Scientist: The difficulty with this site is that oily and charged groups sit side by side. The target, a LytR/AlgR family response regulator transcription factor from Saccharicrinis fermentans (perhaps one domain of it), offers a helix with L100, D103, T104 and A107, a second helical stretch with N49, S52 and K53, an acidic loop residue, D57, and a strand running through I60 and R61. A binder has to bury the greasy parts without stranding the charges. Here is the target: MNTEKVLLKNETCIKQVRYSDITHISICGDCSTFMLNDTSSFSLSKSLNEISKKLPDYFIRVNRNYIINSEHIQEFRYKSRKITLEGNITFTVSHRNLKLVKDTLSAISFNL
The binder is a nanobody, numbered straight along its chain, not by an antibody scheme. The starting design: EVQLVESGGGLVQAGGSLRLSCVASGIILKEKLLAWYRQPPGNERDWVATIYRDRLVYADSVKGRFTVSRDNAKNTLYLQMNSLEPEDTATYYCWDQSQQIWGQGTLVTVSS

Backbone model:
């Protein structure tokens, strides 16, 4: 289990979280929201591009709205373009991004 | 502003070698997931290779002939291409997963 930690900071709060506790990150207006395993969230005023620069690359950009933690992926169905995370959270990969997301996940996964 | 710039393409005879470079600015490549893609004339972009941390993954068509490496001091990704075949003729692109950006590409032409 990855035990590395990150400090999340906004105008009112600093919160230390483990990377393994983050399931996904989404756009929320002009903010970005980190969603955690315990269903709590933390919002900060940075773009997903800015956030991506600082995250480990197993956090995968699936479209302009979402970054997902690939270590939480349970299933990726290619025909429906659906990624399901632990906790039954589902994302649709755009047609444009499908090949890149497949290539990326294949490269970081252990294939037999 | 994040940019990737490929170089090193050119005309080479079958059986020859080339080394491509991809220089990054505005982002540090260390520990980033980076990939080489190629687009043969009149075809879609095909995955060539990915480097992720200390893992190197190659398309079957290039295994044993191509080698990816990274020079962190120069912030540069390399693709060493040996035993080139006419089928390797393509525009080669580097891609950064975290920022979802491509370089402008460098043309490799392999003559028979």

Colleague: In that design, K32 in CDR1 forms a salt bridge with the target's D57, and CDR2 and CDR3 cover much of the rest. Bear in mind that nothing here is measured: the complexes are models, and each binding effect is a prediction from scoring them.

Scientist: Start with Q99F. Q99 is in CDR3, where its side chain hydrogen-bonds to the backbone of the target's N49 and lies against K53. Does the change favour binding or disfavour it?

Colleague: It is predicted to disfavour it, so the start remains the running best. F99 still lies against K53 but loses the hydrogen bond to N49. Probably the ring, with no polar group to offer, can't replace what the amide did.

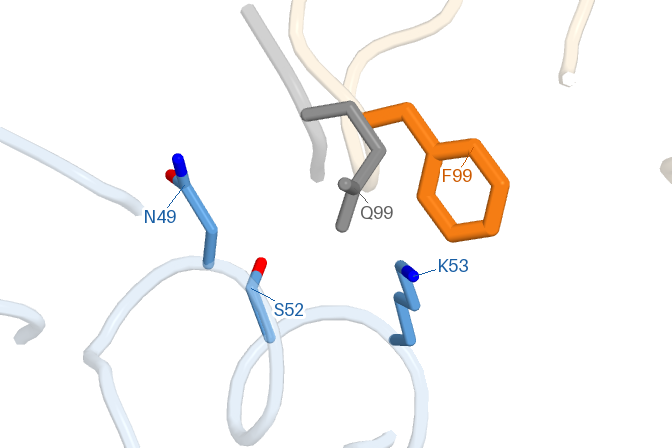
Close-up of Q99F, with the old side chain in gray, the new one in orange and the target's N49, S52 and K53 in blue. Each close-up shows one of several predicted models, with close polar atoms joined by dashes; the discussion ignores those that don't recur across predictions.

Scientist: Next, T50N in CDR2. T50 rests on the target's A107. Would that be a gain or a loss for binding to the target?

Colleague: A loss, by the prediction, and it isn't kept. N50 has only a marginal contact with A107, and the whole pose shifts, costing Y37 its contacts with the target's L100 and D103. A likely reason is that a polar amide suits the small, greasy A107 less well than threonine's methyl.

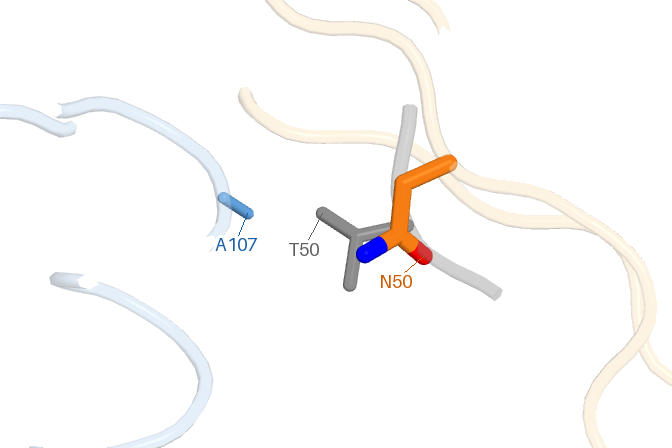
Close-up of T50N, with the target's A107.

Scientist: Also in CDR2, R53 just grazes the target's P56 and Y58. Would the binder bind better or worse after R53N?

Colleague: Neither; it should be similar, so the running best stays put. N53 has no steady contact with the target. R53 had little to lose, which may be why the swap costs so little.

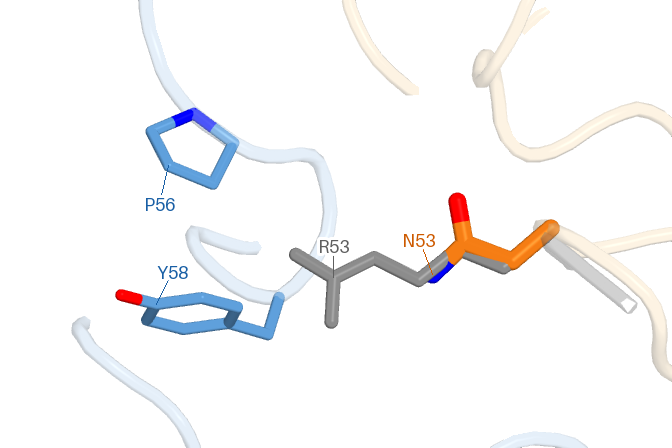
Close-up of R53N, with the target's P56 and Y58.

Scientist: Y52, another CDR2 residue, lies against the target's D57 and I108. What is the impact of Y52R on binding strength?

Colleague: Predicted binding strength decreases, and Y52 stays. R52 does form a salt bridge with D57, but K32 loses its own to the same residue, and V57 comes away from A107. It looks like a trade of one charge pair for another, not an addition.

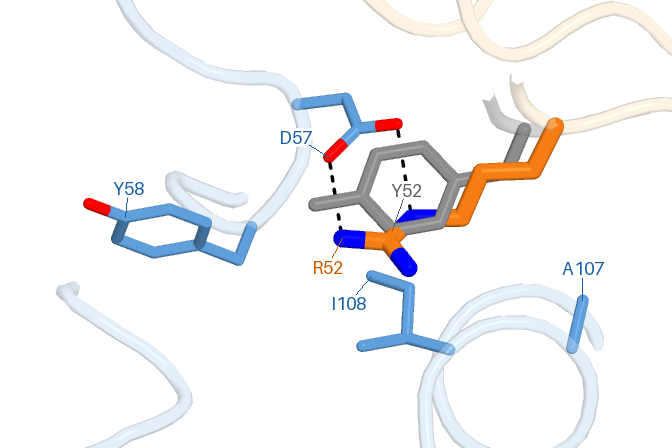
Close-up of Y52R, with the target's D57, Y58, A107 and I108.

Scientist: Back to Q99, with its hydrogen bond to the N49 backbone and its contact with K53. Does Q99P favour binding or disfavour it?

Colleague: The prediction disfavours it strongly, and the change is dropped. P99 keeps the K53 contact but not the hydrogen bond to N49. As with phenylalanine, the new side chain has no polar group, which probably matters here.

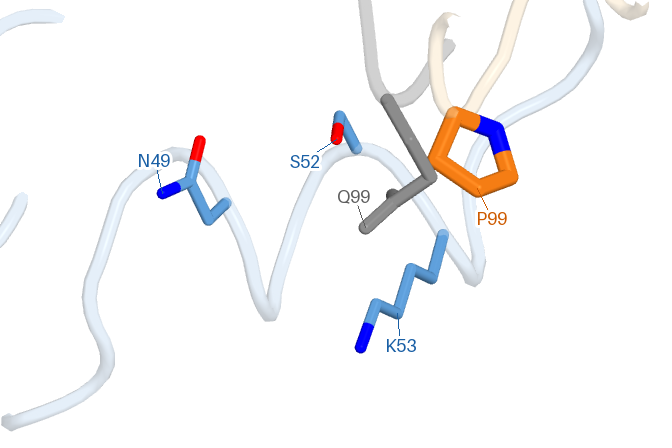
Close-up of Q99P, with the target's N49, S52 and K53.

Scientist: L34 is in CDR1 and has no steady contact with the target. Would L34I be a gain or a loss?

Colleague: A gain, as predicted, so L34I is carried forward into the running best. I34 doesn't touch the target either. The model does show new hydrogen bonds elsewhere: from G26's backbone to K53, and from the side chains of Y52 and Q97 to the backbone of D57. Why this change would bring them about, the contacts don't say.

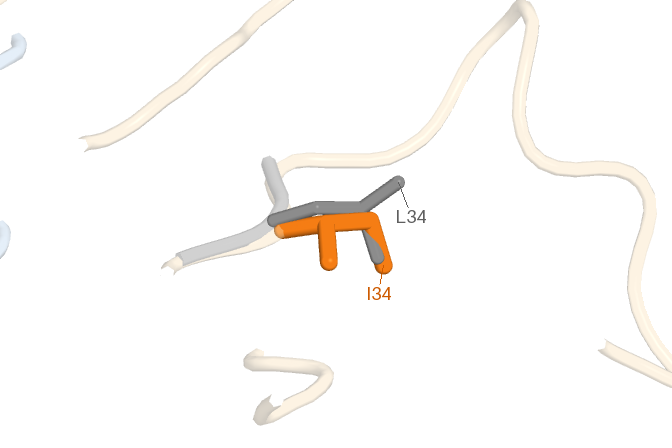
Close-up of L34I, with no target residue near enough to be drawn.

Scientist: With L34I in place, return to R53, which now only brushes the target's P56. Would the binder bind better or worse after R53S?

Colleague: Better, according to the prediction, and S53 joins the running best. Serine hydrogen-bonds to the target's D57 through both its backbone and its side chain. K32 gives up its salt bridge with D57 and lies along K53 instead. A small hydroxyl residue probably gets close to the acid where a long arginine did not.

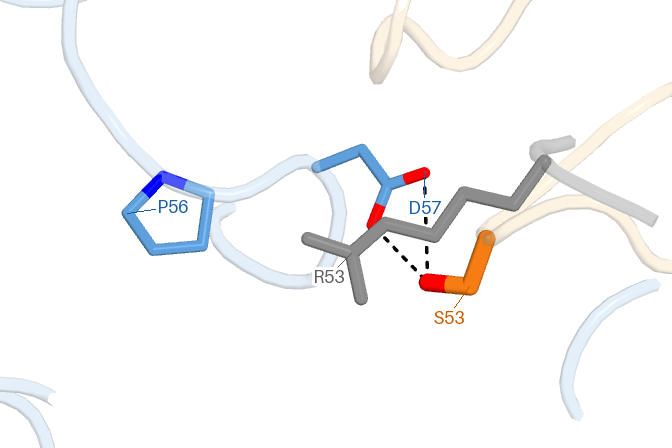
Close-up of R53S, with the target's P56 and D57.

Scientist: Q99 again, now touching the target's N49 and K53 and still hydrogen-bonded to the N49 backbone. What does Q99N do to binding strength?

Colleague: It is predicted to decrease, so Q99 stays. N99 has only slight contacts with N49, S52 and K53, and the hydrogen bond to N49 is gone. Asparagine carries the same amide on a shorter arm, so reach is the likely problem.

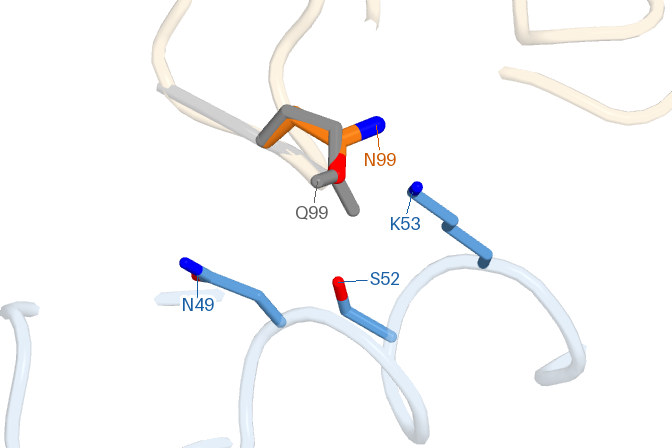
Close-up of Q99N, with the target's N49, S52 and K53.

Scientist: The new S53 holds D57 with two hydrogen bonds. Does S53E favour binding or disfavour it?

Colleague: Disfavours it, by a large predicted margin, and serine is retained. E53 has no steady contact with the target, even though K32 regains its salt bridge with D57. The simplest inference is repulsion: glutamate puts a negative charge beside an aspartate.

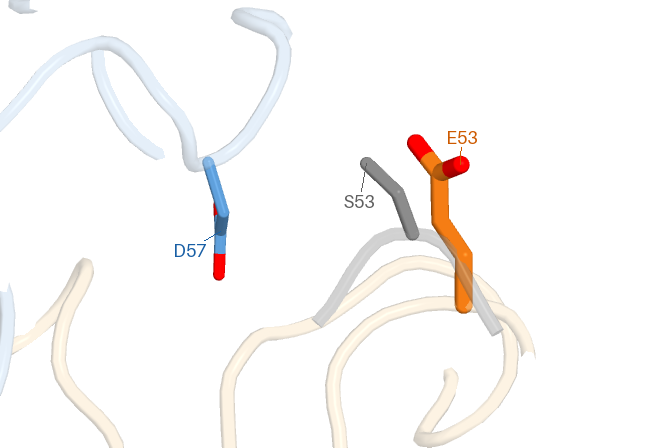
Close-up of S53E, with the target's D57.

Scientist: Now Q97 in CDR3. It lies against the target's I60 and R61 and hydrogen-bonds to R61's backbone. Would Q97H be a gain or a loss?

Colleague: A large loss, if the prediction holds, so Q97 stays. H97 touches I60 and T104 but no longer hydrogen-bonds to R61, and S53's backbone loses its bond to D57. The bulkier ring probably doesn't fit where the slim amide did.

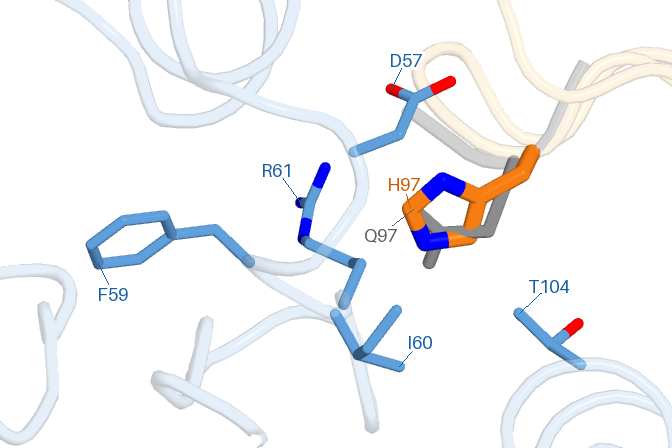
Close-up of Q97H, with the target's D57, F59, I60, R61 and T104.

Scientist: L33 in CDR1 sits against the target's T104. Would the binder bind better or worse after L33V?

Colleague: Much worse, apparently, and it isn't kept. The model can't place this variant with any confidence, so there are no new contacts to read. Valine is smaller, and it branches right beside the backbone, where leucine doesn't; either could matter.

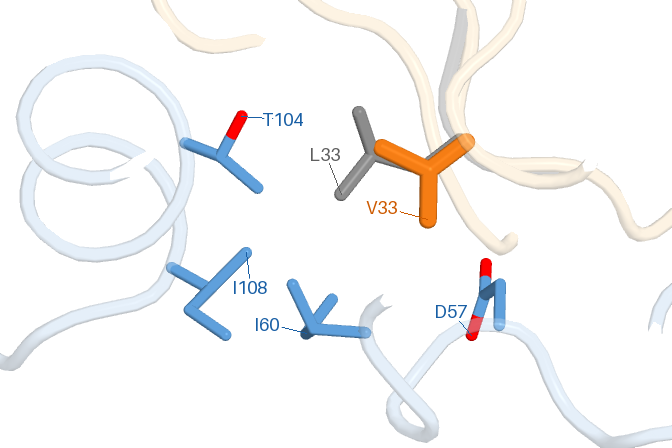
Close-up of L33V, laid onto the earlier design's pose, with the target's D57, I60, T104 and I108.

Scientist: E31, also in CDR1, makes only slight contact with the target's D57. What is the impact of E31D on binding strength?

Colleague: Essentially none is predicted, so the running best is unchanged. D31 has the same slight contact with D57. That fits a swap that keeps the charge and trims the side chain a little.

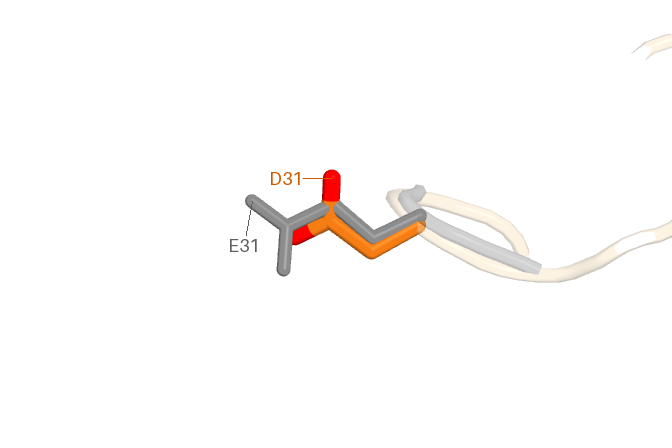
Close-up of E31D, with no target residue near enough to be drawn.

Scientist: Q97 once more, with its contacts to I60 and R61 and its hydrogen bond to the R61 backbone. Does Q97W favour binding or disfavour it?

Colleague: It is predicted to disfavour it badly, and Q97 remains. The variant gives no dependable pose. Tryptophan is far larger than glutamine, so crowding is a reasonable guess, in line with histidine's result.

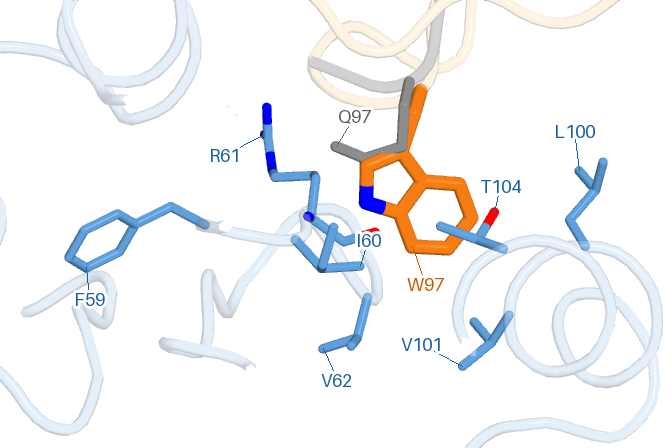
Close-up of Q97W, laid onto the earlier design's pose, with the target's F59, I60, R61, V62, L100, V101 and T104.

Scientist: E31 has just that light touch on D57. Would E31Y be a gain or a loss?

Colleague: A heavy loss, on the prediction, so glutamate stays. Again the model settles on no reliable pose. The contacts don't explain it, since E31 does so little at the interface itself.

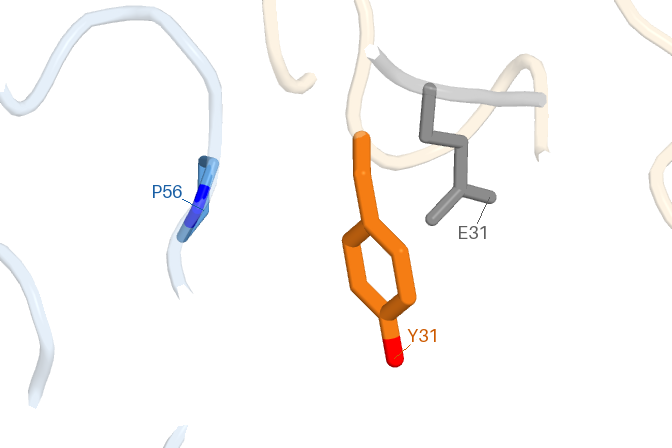
Close-up of E31Y, with the target's P56.

Scientist: V57, at the far end of CDR2, covers the target's A107. Would the binder bind better or worse after V57A?

Colleague: Far worse, the prediction says, and valine is kept. A57 still touches A107, but S53's backbone bond to D57 and K32's contact with K53 both disappear. Alanine's smaller side chain probably fills the space less well.

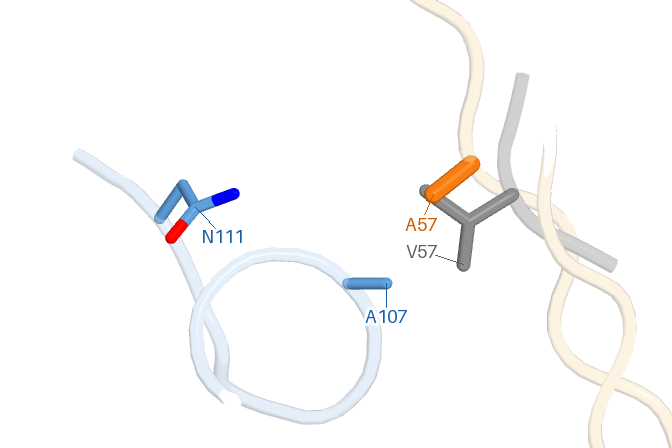
Close-up of V57A, with the target's A107 and N111.

Scientist: Then L33 in the other direction, from its place against T104 to something larger. What does L33F do to binding strength?

Colleague: It is predicted to be about the same, so leucine stays in the running best. F33 touches T104, A107 and I108, a wider greasy contact that brings no predicted benefit. The site seems to have room for the ring but no need of it.

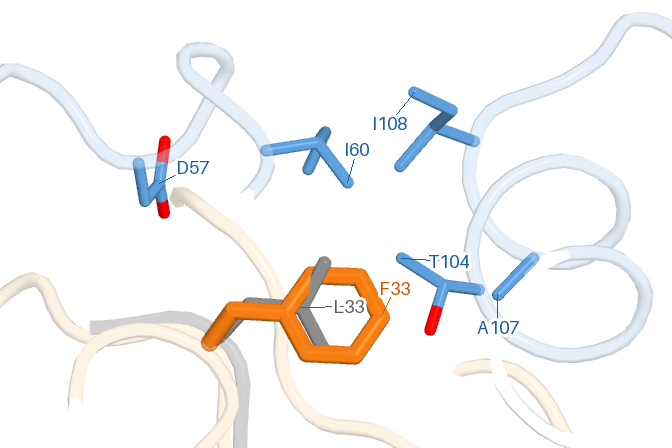
Close-up of L33F, with the target's D57, I60, T104, A107 and I108.

Scientist: T50 still rests on A107. Does T50S favour binding or disfavour it?

Colleague: Strongly disfavours it, as predicted, and T50 is retained. No trustworthy pose comes out. Serine is threonine without its methyl, so that small greasy group is probably what is missed.

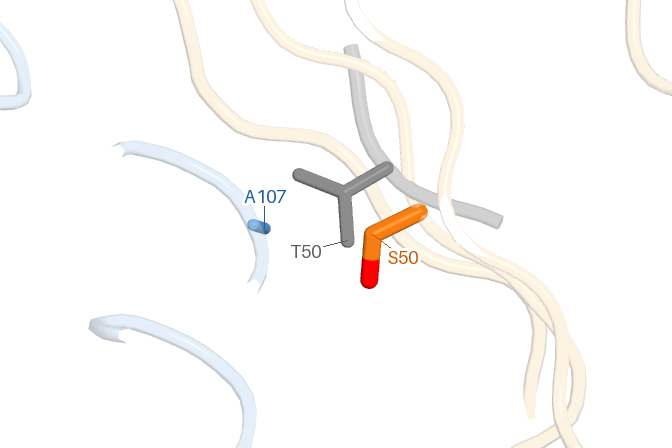
Close-up of T50S, with the target's A107.

Scientist: Q97 lies against I60 and R61 and hydrogen-bonds to the R61 backbone. Would Q97N be a gain or a loss?

Colleague: A gain, by the prediction, and N97 enters the running best. It keeps the hydrogen bond and the contact with R61 while letting go of I60. Elsewhere R55 reaches the target's F110, and Q99 adds a hydrogen bond to S52. Probably the shorter amide does the same job in less space.

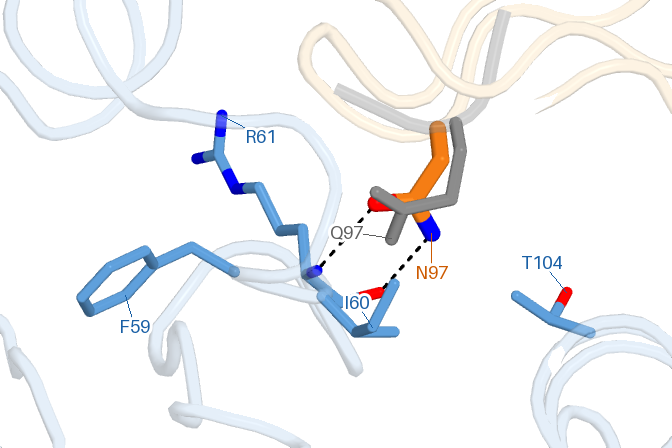
Close-up of Q97N, with the target's F59, I60, R61 and T104.

Scientist: L33, against T104, has one more relative to consider. Would the binder bind better or worse after L33I?

Colleague: Much worse, it's predicted, and L33 stays. This variant has no reliable pose either. Isoleucine is as big as leucine, so size alone can't explain it; like valine, it branches beside the backbone, and that may be the trouble.

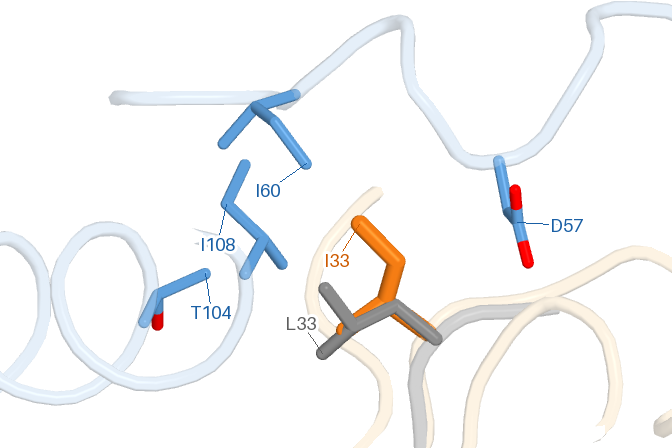
Close-up of L33I, laid onto the earlier design's pose, with the target's D57, I60, T104 and I108.

Scientist: So where does the running best end up?

Colleague: With three changes, L34I, R53S and Q97N, and a prediction of far better binding than the start. The best design: EVQLVESGGGLVQAGGSLRLSCVASGIILKEKLIAWYRQPPGNERDWVATIYSDRLVYADSVKGRFTVSRDNAKNTLYLQMNSLEPEDTATYYCWDNSQQIWGQGTLVTVSS

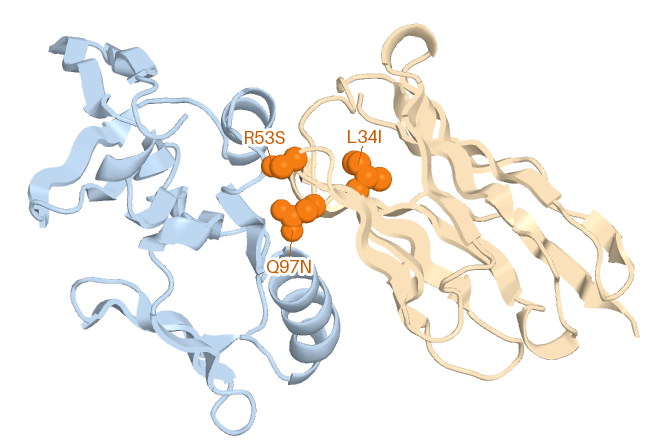
The whole final complex, with the target in pale blue, the binder in pale orange and the side chains that differ from the start as orange spheres.

Scientist: What does this target want from a binder, then?

Colleague: Going by the predictions, close fit over the greasy helix and short polar groups around it. Against A107, they favor threonine at 50 over serine or asparagine, and valine at 57 over alanine. Against T104, position 33 wants leucine or phenylalanine, not valine or isoleucine.

Scientist: And the polar positions?

Colleague: Position 53, facing D57, favors serine; asparagine was neutral, though tried before L34I was in place, and glutamate is to be avoided. Position 97, by R61, favors asparagine over glutamine, and either over the bulky rings of histidine and tryptophan. Position 99 needs glutamine's full reach to N49: phenylalanine, proline and asparagine all lose that bond and all score worse.

Scientist: Does adding a charge pair to D57 help?

Colleague: Not by itself. Y52R gains one and is still predicted to be worse, so tyrosine is the better choice at 52. At 31, aspartate and glutamate look equivalent, while tyrosine fails for no clear reason. Isoleucine at 34 helps without touching the target, so its benefit is real only as a prediction, and unexplained. K32, Y37, W47, W95 and W102 also make contacts in the final model, but none of them was varied, so how much each matters is still open.